Client: Here is my target, a thioredoxin from Myxococcia, possibly just one domain of it: MTTDVKCIKCGEEKPGLAAPPFRPGTKLAPLGAEIQQKICAGCYKDWIAMSVKLVNELRLDTTDPRGQELWLKQMKIFLNLDESSDPWARHLDKRVVVETADGRSITATLIGADDHRLTFSDFDGPVPAGFEVGGNKGAGSLARDAIKTVEPAA

And here is the starting minibinder, 77 residues long: GVLRRRIFNLKNGDKLIAELLKDDNGKLEFKMRYERADPPYEVAAKISFDDDLTEDELFEKIMSIGKKMVPLMSMYQ

Co-folded model of the target and the binder:
């Protein structure tokens, strides 16, 4: 059974998930219940699509508990469930203008954020100089200390 | 339609299904679907990659991503 939720990711009242995404009685069950209560089915589907890209781009060791914890952190950031004060991660899955420390303005889609780097795709041209080219074609990452600002594109 | 499919069998009859699709414009797409057997639940998403990959190259990428996704699916079980 689905009911509408006020989605904390997109801000709209839309149908939520029909069931929690994690099995009852597991350590992730409380997170699953939170997702069912706060996230619309569409935004969760968007997370699944983003997660496929992130697995490829972030080169996570998915067999390692630390890699799995990073995966969960990316999910919480993407779904607006993370308590982090990271001001740039709130723009995940959005078109942004990045001002680099060396003075360039670069438009791209923010697809990843960890403690050290932001990852972007869909640049207006080839991946700019200074970005580390990722596993996805057209994706590149930049160290946070090389970034001055990240703002939504107009 | 579906051009190629790989099913990763998980515990308890659950499945992770990777499919290579061609849309109405001839563009290749990847679909990842998770199916939980009990209680029944599924979620799926389609992903487009940049379109300079051949069918074989894209399918190999899909297989690699699917293998990485299997350990993560343990968090849903």
């Amino acid at each position: 059974m689905t009911t509408d939720v006020k989605c904390i990711k997109c801000g709209e009242e839309k149908p939520g998930l029909a069931a929690p995404p994690f099995r009852p009685g597991t350590k992730l069950a409380p997170l699953g219940a939170e997702i069912q209560q706060k996230i619309c089915a569409g935004c969760y589907k968007d997370w699944i699509a983003m997660s496929v890209k992130l697995v490829n781009e972030l080169r996570l060791d998915t067999t390692d508990p630390r890699g799995q914890e990073l995966w969960l952190k990316q999910m919480k950031i993407f779904l607006n469930l993370d308590e982090s004060s990271d001001p740039w991660a709130r723009h995940l899955d959005k078109r942004v203008v990045v001002e680099t420390a060396d003075g360039r303005s670069i438009t791209a889609t923010l697809i990843g954020a960890d403690d050290h780097r932001l990852t972007f795709s869909d640049f207006d041209g080839p991946v700019p100089a200074g970005f580390e080219v990722g596993g996805n074609k057209g994706a590149g990452s930049l160290a946070r200390d090389a970034i001055k600002t990240v703002e939504p594109a107009a | 339609g579906v051009l190629r499919r790989r099913i990763f069998n998980l515990k308890n009859g659950d499945k992770l299904i990777a499919e290579l699709l061609k849309d109405d414009n001839g563009k290749l797409e990847f679909k990842m679907r998770y199916e939980r057997a009990d209680p029944p639940y599924e979620v799926a998403a389609k992903i487009s990659f940049d379109d300079d990959l051949t069918e074989d190259e894209l399918f190999e990428k899909i297989m690699s991503i699917g293998k990485k996704m299997v350990p993560l699916m343990s968090m849903y079980q």

What does the site look like?

Consultant: Structures and binding effects here are all computed, with nothing measured. The binder's strands and helix cover a helical target surface that includes Tyr44, Ile48, Ala49, Val52 and Val55. Binder Leu72 and Met75 lie against target Gln68 and Trp71. Nearby, a target loop presents Phe22 to binder Tyr76, and Arg23 to binder Asp14, Arg36, Asp38 and Gln77. Each design makes replacements in the best binder so far, the baseline, and is compared with it.

Client: What does p.Leu72Arg + p.Met75Gln do?

Consultant: It is predicted to be very harmful. Binder Leu72 normally touches target Thr62, Gln68 and Trp71, while Met75 reaches target Leu28, Gln68, Trp71 and Leu72. The variant has no reliable placement. Polar side chains probably suit this largely nonpolar patch poorly, though neither replacement can be blamed alone.

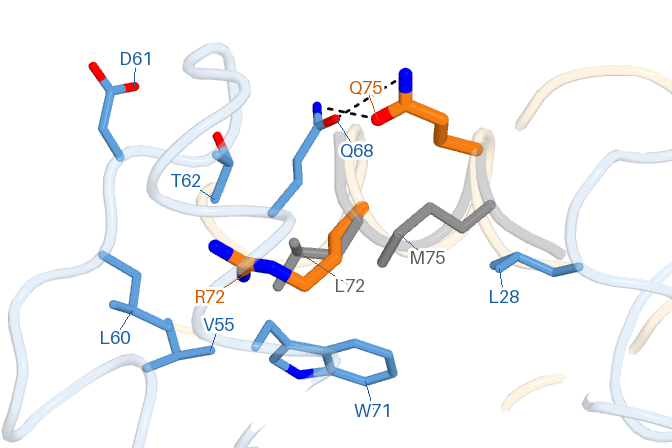
The p.Leu72Arg + p.Met75Gln replacements, with old side chains gray, new ones orange, and target residues including Leu28, Thr62 and Trp71 blue. Each close-up shows one of several predicted models, with close polar atoms joined by dashes; the text goes by what most predictions agree on, which may be fewer bonds.

Client: And p.Leu72Asn by itself?

Consultant: The modelled interaction gets weaker. Leucine's contacts with target Thr62, Gln68 and Trp71 give way to an uncertain pose. Asparagine is similar in size but polar, which suggests that leucine's hydrocarbon surface matters.

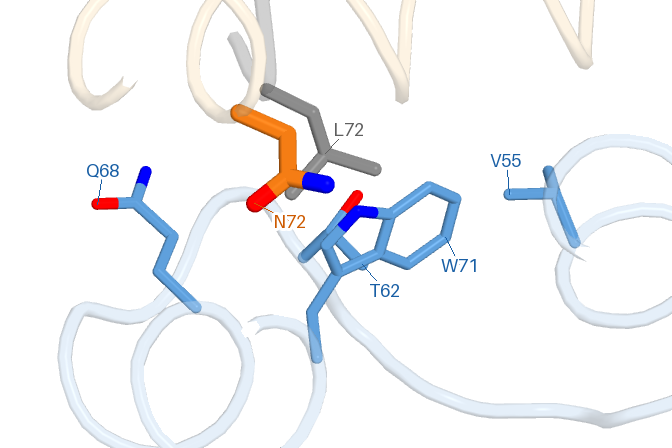
The p.Leu72Asn replacement beside target Val55, Thr62, Gln68 and Trp71.

Client: How about p.Arg36Glu + p.Gln77Trp?

Consultant: This design is predicted to weaken binding. Both original residues engage target Arg23, Arg36 by packing and Gln77 through a backbone hydrogen bond. Glutamate might seem a natural partner for arginine, but no dependable pose emerges to show what either new residue does.

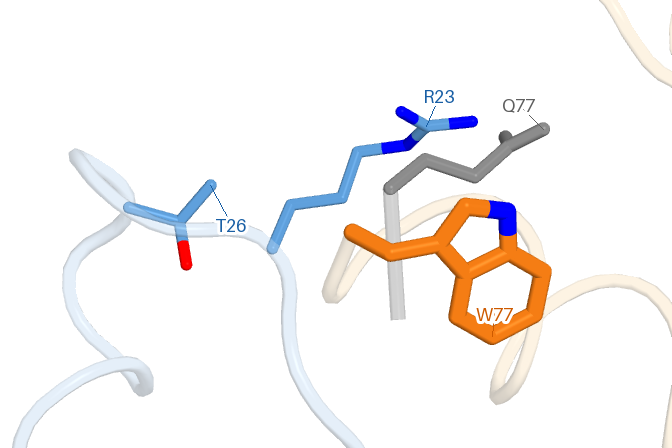
The p.Gln77Trp replacement near target Arg23 and Thr26, with the variant laid onto the earlier pose.

Client: What happens with p.Ala44Leu + p.Ile65Arg?

Consultant: The modelled interaction gets much weaker. Binder Ala44 only grazes target Lys45, whereas Ile65, on the helix, rests against target Val52 and Asn56. A charge beside that valine is a plausible cause, but the pose is unresolved and the two effects cannot be separated.

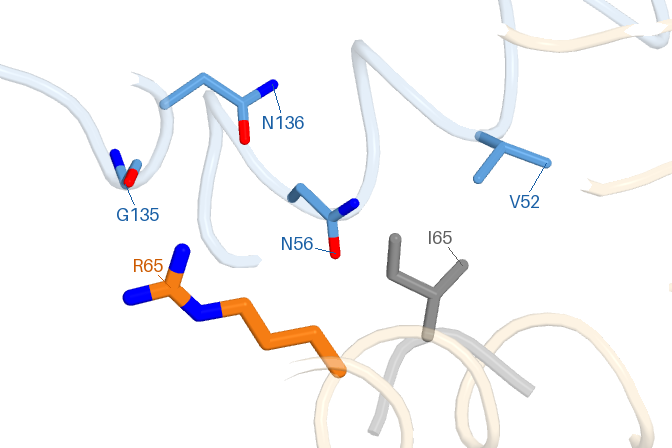
The p.Ile65Arg replacement with target Val52, Asn56, Gly135 and Asn136.

Client: What about p.Ile65Leu + p.Lys68Leu?

Consultant: The pair is predicted to be harmless but no real help, so the baseline stays. Binder Leu65 keeps target Asn56 and loses Val52. Leu68, like the lysine, touches target Val55 and makes a backbone hydrogen bond with Thr62. That suggests lysine serves here through its carbon chain more than its charge.

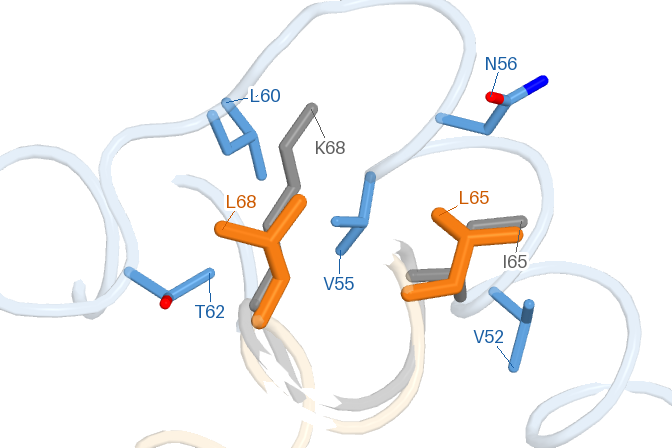
The p.Ile65Leu + p.Lys68Leu replacements facing target Val52, Val55, Asn56 and Thr62.

Client: And p.Val43Ile + p.Ile65Leu?

Consultant: This is predicted to strengthen binding, and both replacements enter the baseline. On its strand, the larger Ile43 keeps target Tyr44 and trades Ile48 for Lys45. Leu65 retains target Val52 and Asn56, although binder Met32 loses Val52. A closer fit may be responsible, but neither replacement is isolated.

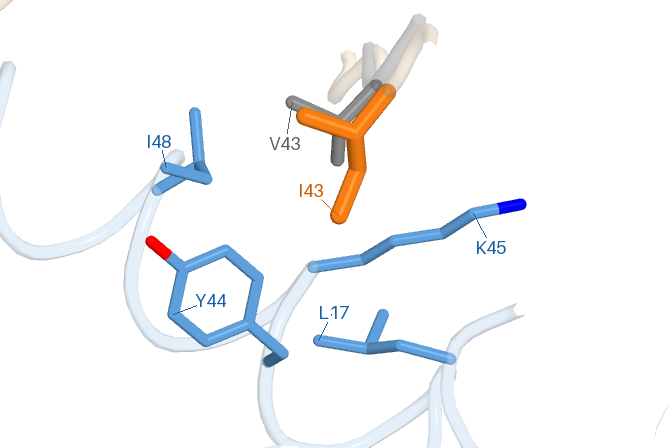
The p.Val43Ile replacement among target Leu17, Tyr44, Lys45 and Ile48.

Client: What does p.Tyr76Phe do?

Consultant: Predicted binding is about unchanged, and tyrosine stays. Removing the hydroxyl from this loop residue costs the hydrogen bond to target Tyr44. The ring still meets target Phe22 and adds Leu28 and Trp71, while the backbone bond to Arg23 persists. Either the hydroxyl matters little or the new packing offsets its loss.

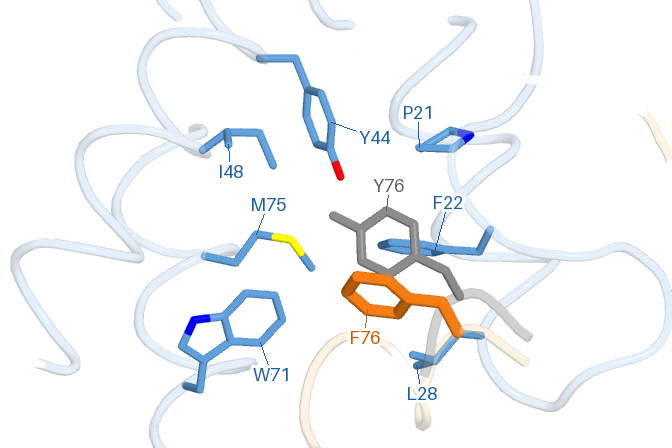
The p.Tyr76Phe replacement near target Phe22, Leu28, Tyr44 and Trp71.

Client: How does p.Lys68Tyr + p.Leu72Met fare?

Consultant: It is predicted to weaken binding greatly. The original residues, a helical turn apart, together cover target Val55, Thr62, Gln68 and Trp71, and the variant cannot be placed with confidence. Both newcomers offer nonpolar surface, so shape may be the difficulty at either position.

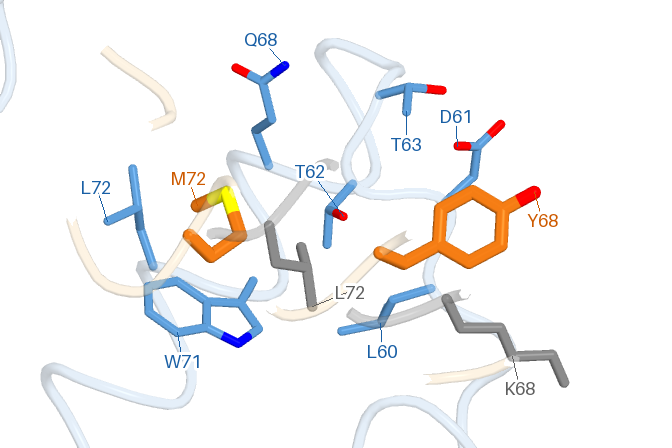
The p.Lys68Tyr + p.Leu72Met replacements by target Thr62, Gln68 and Trp71.

Client: And p.Met75Leu?

Consultant: This replacement is predicted to be harmless, without enough benefit to be kept. In the binder's terminal loop, leucine preserves contact with target Leu28 and Leu72 and exchanges Gln68 for Trp71. The patch appears to accept either hydrophobic side chain.

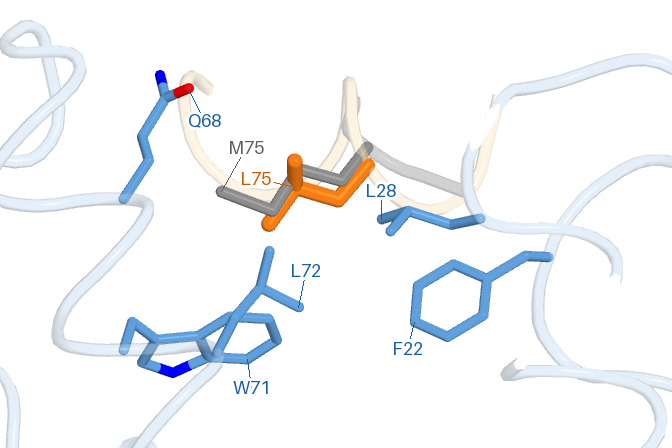
The p.Met75Leu replacement against target Leu28, Gln68, Trp71 and Leu72.

Client: What comes of p.Arg36Tyr + p.Ala44Leu?

Consultant: The modelled interaction gets weaker. In the baseline, Arg36 reaches from its strand to lie along target Arg23 and hydrogen-bond to the Pro20 backbone. Neither new residue holds a lasting contact, and binder Asp38 and Tyr41 lose target Arg23 and Ala19, respectively. A looser grip on that loop is the likely cost.

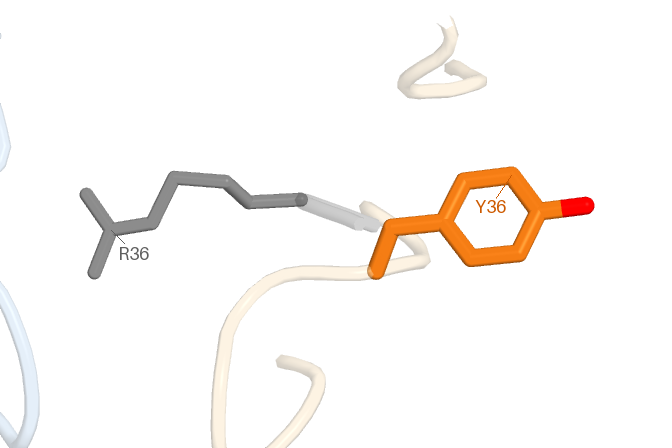
The p.Arg36Tyr replacement, with the old binder laid onto the new pose and no target residue close enough to draw.

Client: What does p.Leu72Asn do on the current baseline?

Consultant: Here it is predicted to be very harmful. Once more, leucine's packing against target Thr62, Gln68 and Trp71 gives way to no trustworthy arrangement. Seeing this single replacement fail in two backgrounds supports Leu72 as an anchor.

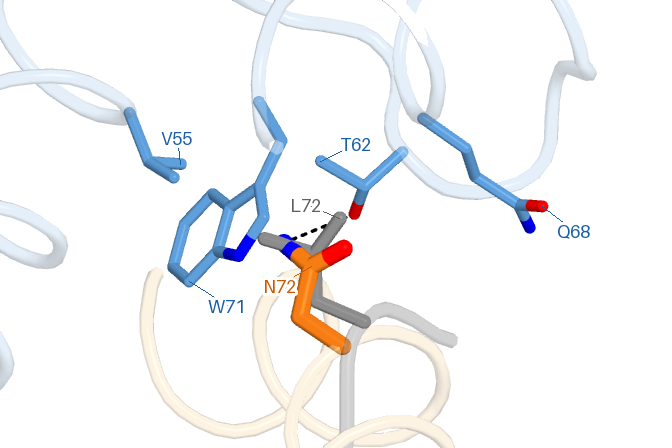
The p.Leu72Asn replacement amid target Val55, Thr62, Gln68 and Trp71.

Client: And p.Ala45Glu + p.Leu72Tyr?

Consultant: The modelled interaction gets far weaker. Binder Ala45 normally tucks against target Ile48 and Ala49, where glutamate would add bulk and charge. Tyrosine may also be too large for leucine's place beside target Trp71. Without a credible pose, both explanations remain guesses.

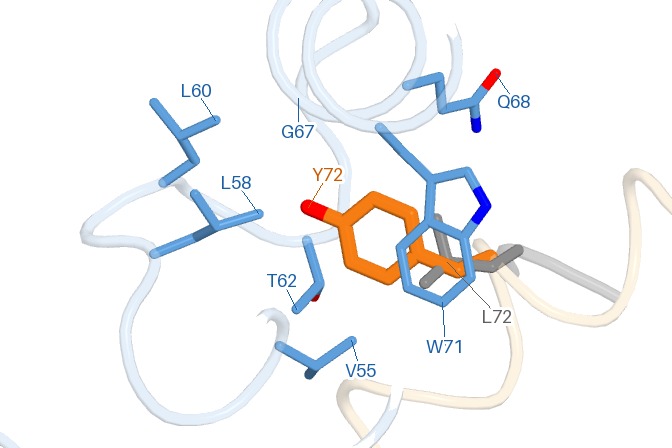
The p.Leu72Tyr replacement with target Val55, Leu60, Thr62, Gln68 and Trp71.

Client: How about p.Pro39Tyr + p.Lys68Gly?

Consultant: That design is predicted to be harmful. Loop residue Pro39 hardly reaches target Arg23, and tyrosine finds Ala19 instead. Gly68 keeps the backbone bond with target Thr62 but loses the Val55 packing. Glycine also tends to destabilize helices, though removing the proline could contribute too.

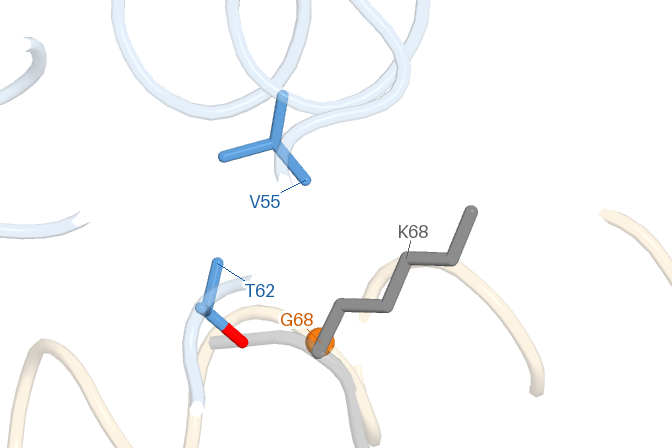
The p.Lys68Gly replacement next to target Val55 and Thr62.

Client: What happens with p.Tyr76Gly?

Consultant: The modelled interaction gets much stronger, and Gly76 joins the baseline. Packing with target Phe22 and the hydrogen bond to Tyr44 disappear, while the backbone-to-backbone bond with Arg23 survives. Elsewhere, binder Ile43 and Met73 gain target Ile48 and Pro39 gains Ala19, although binder Ala45 and Ile47 lose some packing. Perhaps a small, flexible residue lets the binder settle better; the contacts alone do not explain so large a gain.

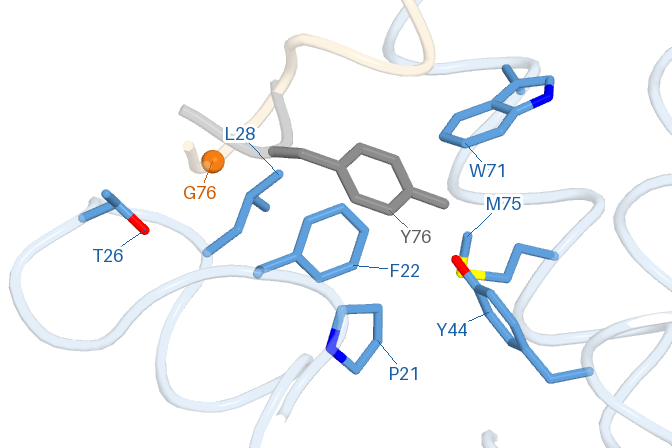
The p.Tyr76Gly replacement near target Pro21, Phe22, Thr26, Tyr44 and Trp71.

Client: And p.Arg36Asp + p.Leu72Met?

Consultant: Together they are predicted to weaken binding sharply. The design removes both the arginine that holds target Pro20 and Arg23 and the leucine against target Thr62 and Trp71, leaving its placement uncertain. Methionine at 72 again accompanies a large loss, but again it has a partner that could be responsible.

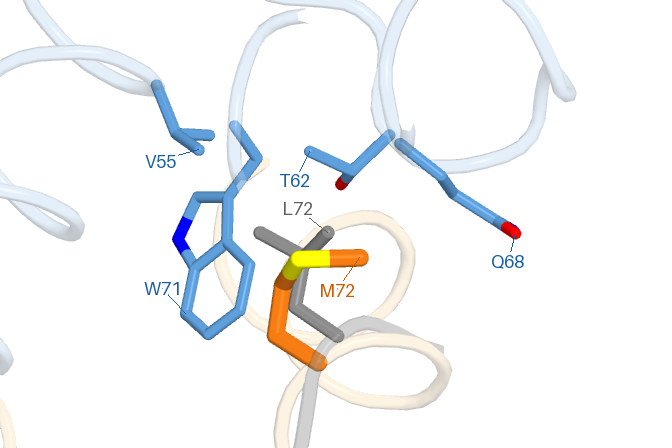
The p.Leu72Met replacement beside target Val55, Thr62, Gln68 and Trp71.

Client: What about p.Ala45Lys + p.Leu65Ile?

Consultant: The modelled interaction stays about level, so the baseline stands. Binder Lys45 keeps target Ala49 and forms a salt bridge with Asp46. Ile65 holds target Val52 and Asn56 but lacks leucine's contact with Val55. The effects may cancel, or both may be small, as exposed salt bridges often add little.

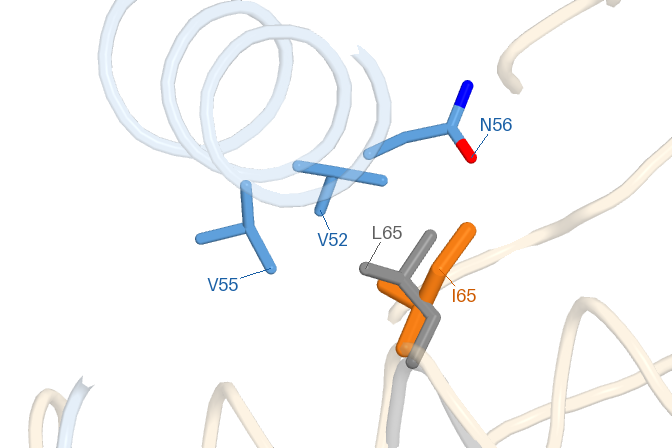
The p.Leu65Ile replacement facing target Val52, Val55 and Asn56.

Client: How does p.Asn12Lys + p.Tyr41Leu fare?

Consultant: It is predicted to be helpful, and both replacements are carried forward. The local contacts do not show why. Lys12 swaps asparagine's packing against target Arg23 for a nearby like charge, and Leu41 merely skims target Ala18 through Pro21, where tyrosine rests on Ala19. The benefit may be indirect, since binder Phe30, Ala45 and Ile47 gain target Val52, Ile48 and Ala49, respectively, though binder Ile43 loses Ile48 and Gln77 loses its bond to Arg23.

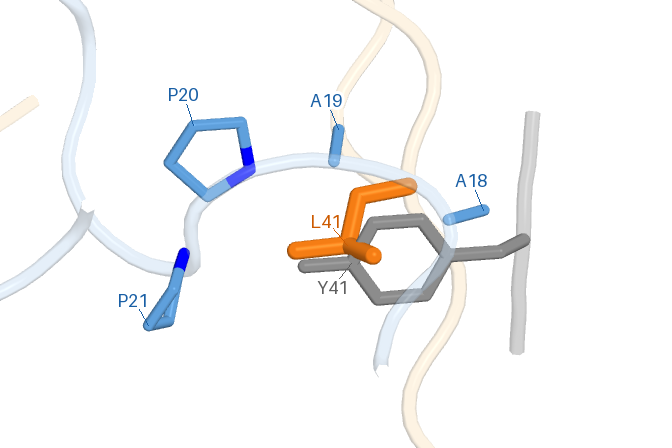
The p.Tyr41Leu replacement alongside target Ala18, Ala19, Pro20 and Pro21.

Client: What does p.Gly76Leu do?

Consultant: It is predicted to be strongly harmful. Leucine keeps the backbone bond with target Arg23 and adds packing against Phe22 and Trp71, but glycine's backbone bond with Thr26 goes. Binder Phe30 and Met32 also lose target Val52. As with the aromatic residues here, bulk seems to win local contacts at the expense of the wider fit.

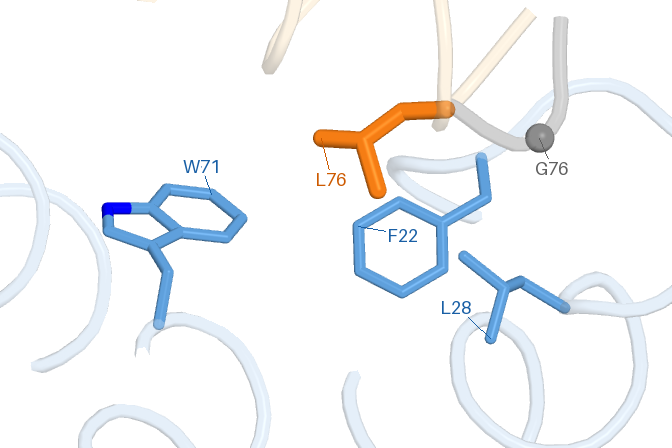
The p.Gly76Leu replacement near target Phe22, Leu28 and Trp71, with the old binder laid onto the new pose.

Client: And p.Arg36Glu + p.Lys68Ala?

Consultant: The modelled interaction gets much weaker. Glu36 has no stable contact to replace arginine's hold on target Pro20 and Arg23, and binder Asp38 loses its backbone bond with Arg23. Ala68 still bonds to target Thr62 but falls short of Val55. Two parts of the interface suffer together, so their shares are unknown.

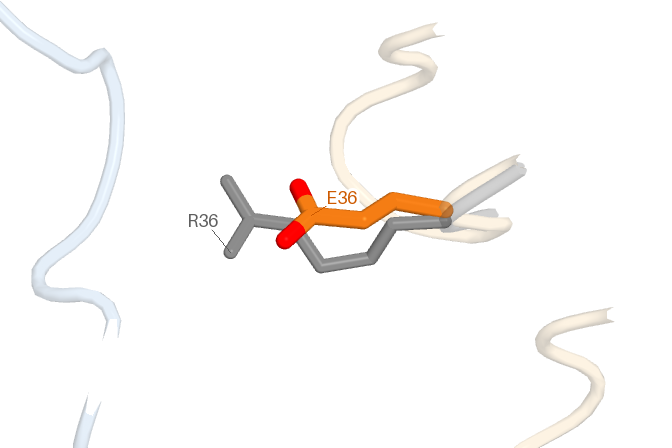
The p.Arg36Glu replacement, with the old binder laid onto the new pose and no target residue within drawing range.

Client: Which design comes out best overall?

Consultant: The one carrying p.Asn12Lys + p.Tyr41Leu + p.Val43Ile + p.Ile65Leu + p.Tyr76Gly. Its modelled interaction is much stronger than the starting binder's, and its interface is confidently predicted. Its sequence is: GVLRRRIFNLKKGDKLIAELLKDDNGKLEFKMRYERADPPLEIAAKISFDDDLTEDELFEKIMSLGKKMVPLMSMGQ

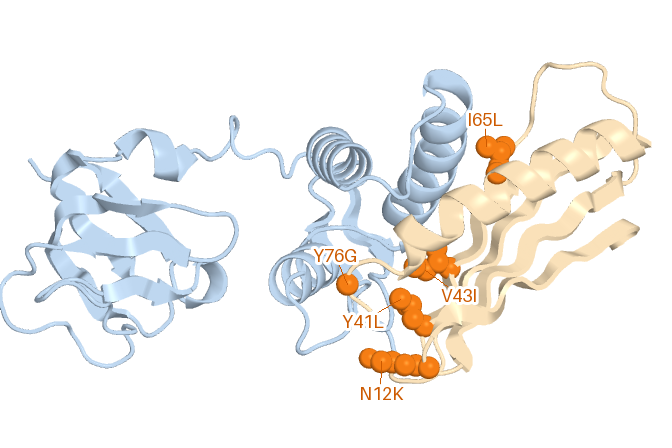
The whole final complex, with the target pale blue, the binder pale orange, and side chains that differ from the start as orange spheres.

Client: So what does this target want from a binder?

Consultant: The predictions favor a hydrophobic face over target Tyr44, Ile48, Ala49, Val52 and Val55, supplied by binder Phe30, Met32, Ile43, Ala45, Ile47, Leu65, Met69 and Met73. Binder position 65 appears to take leucine or isoleucine. Beside target Trp71, they favor leucine at binder 72 and methionine or leucine at 75. Binder 68 seems to need a chain that reaches target Val55, as lysine and leucine do.

At the target's Arg23 loop, they favor glycine at binder 76, bonding through its backbone, and arginine at 36, although the evidence for 36, 65 and 68 comes entirely from paired replacements. Binder Lys12 and Leu41 are favored as a pair. The clearest things to avoid are asparagine at 72 and bulky side chains at 76. More tentatively, the predictions argue against any other departure from Leu72, giving up Arg36, arginine at 65, and glycine or alanine at 68.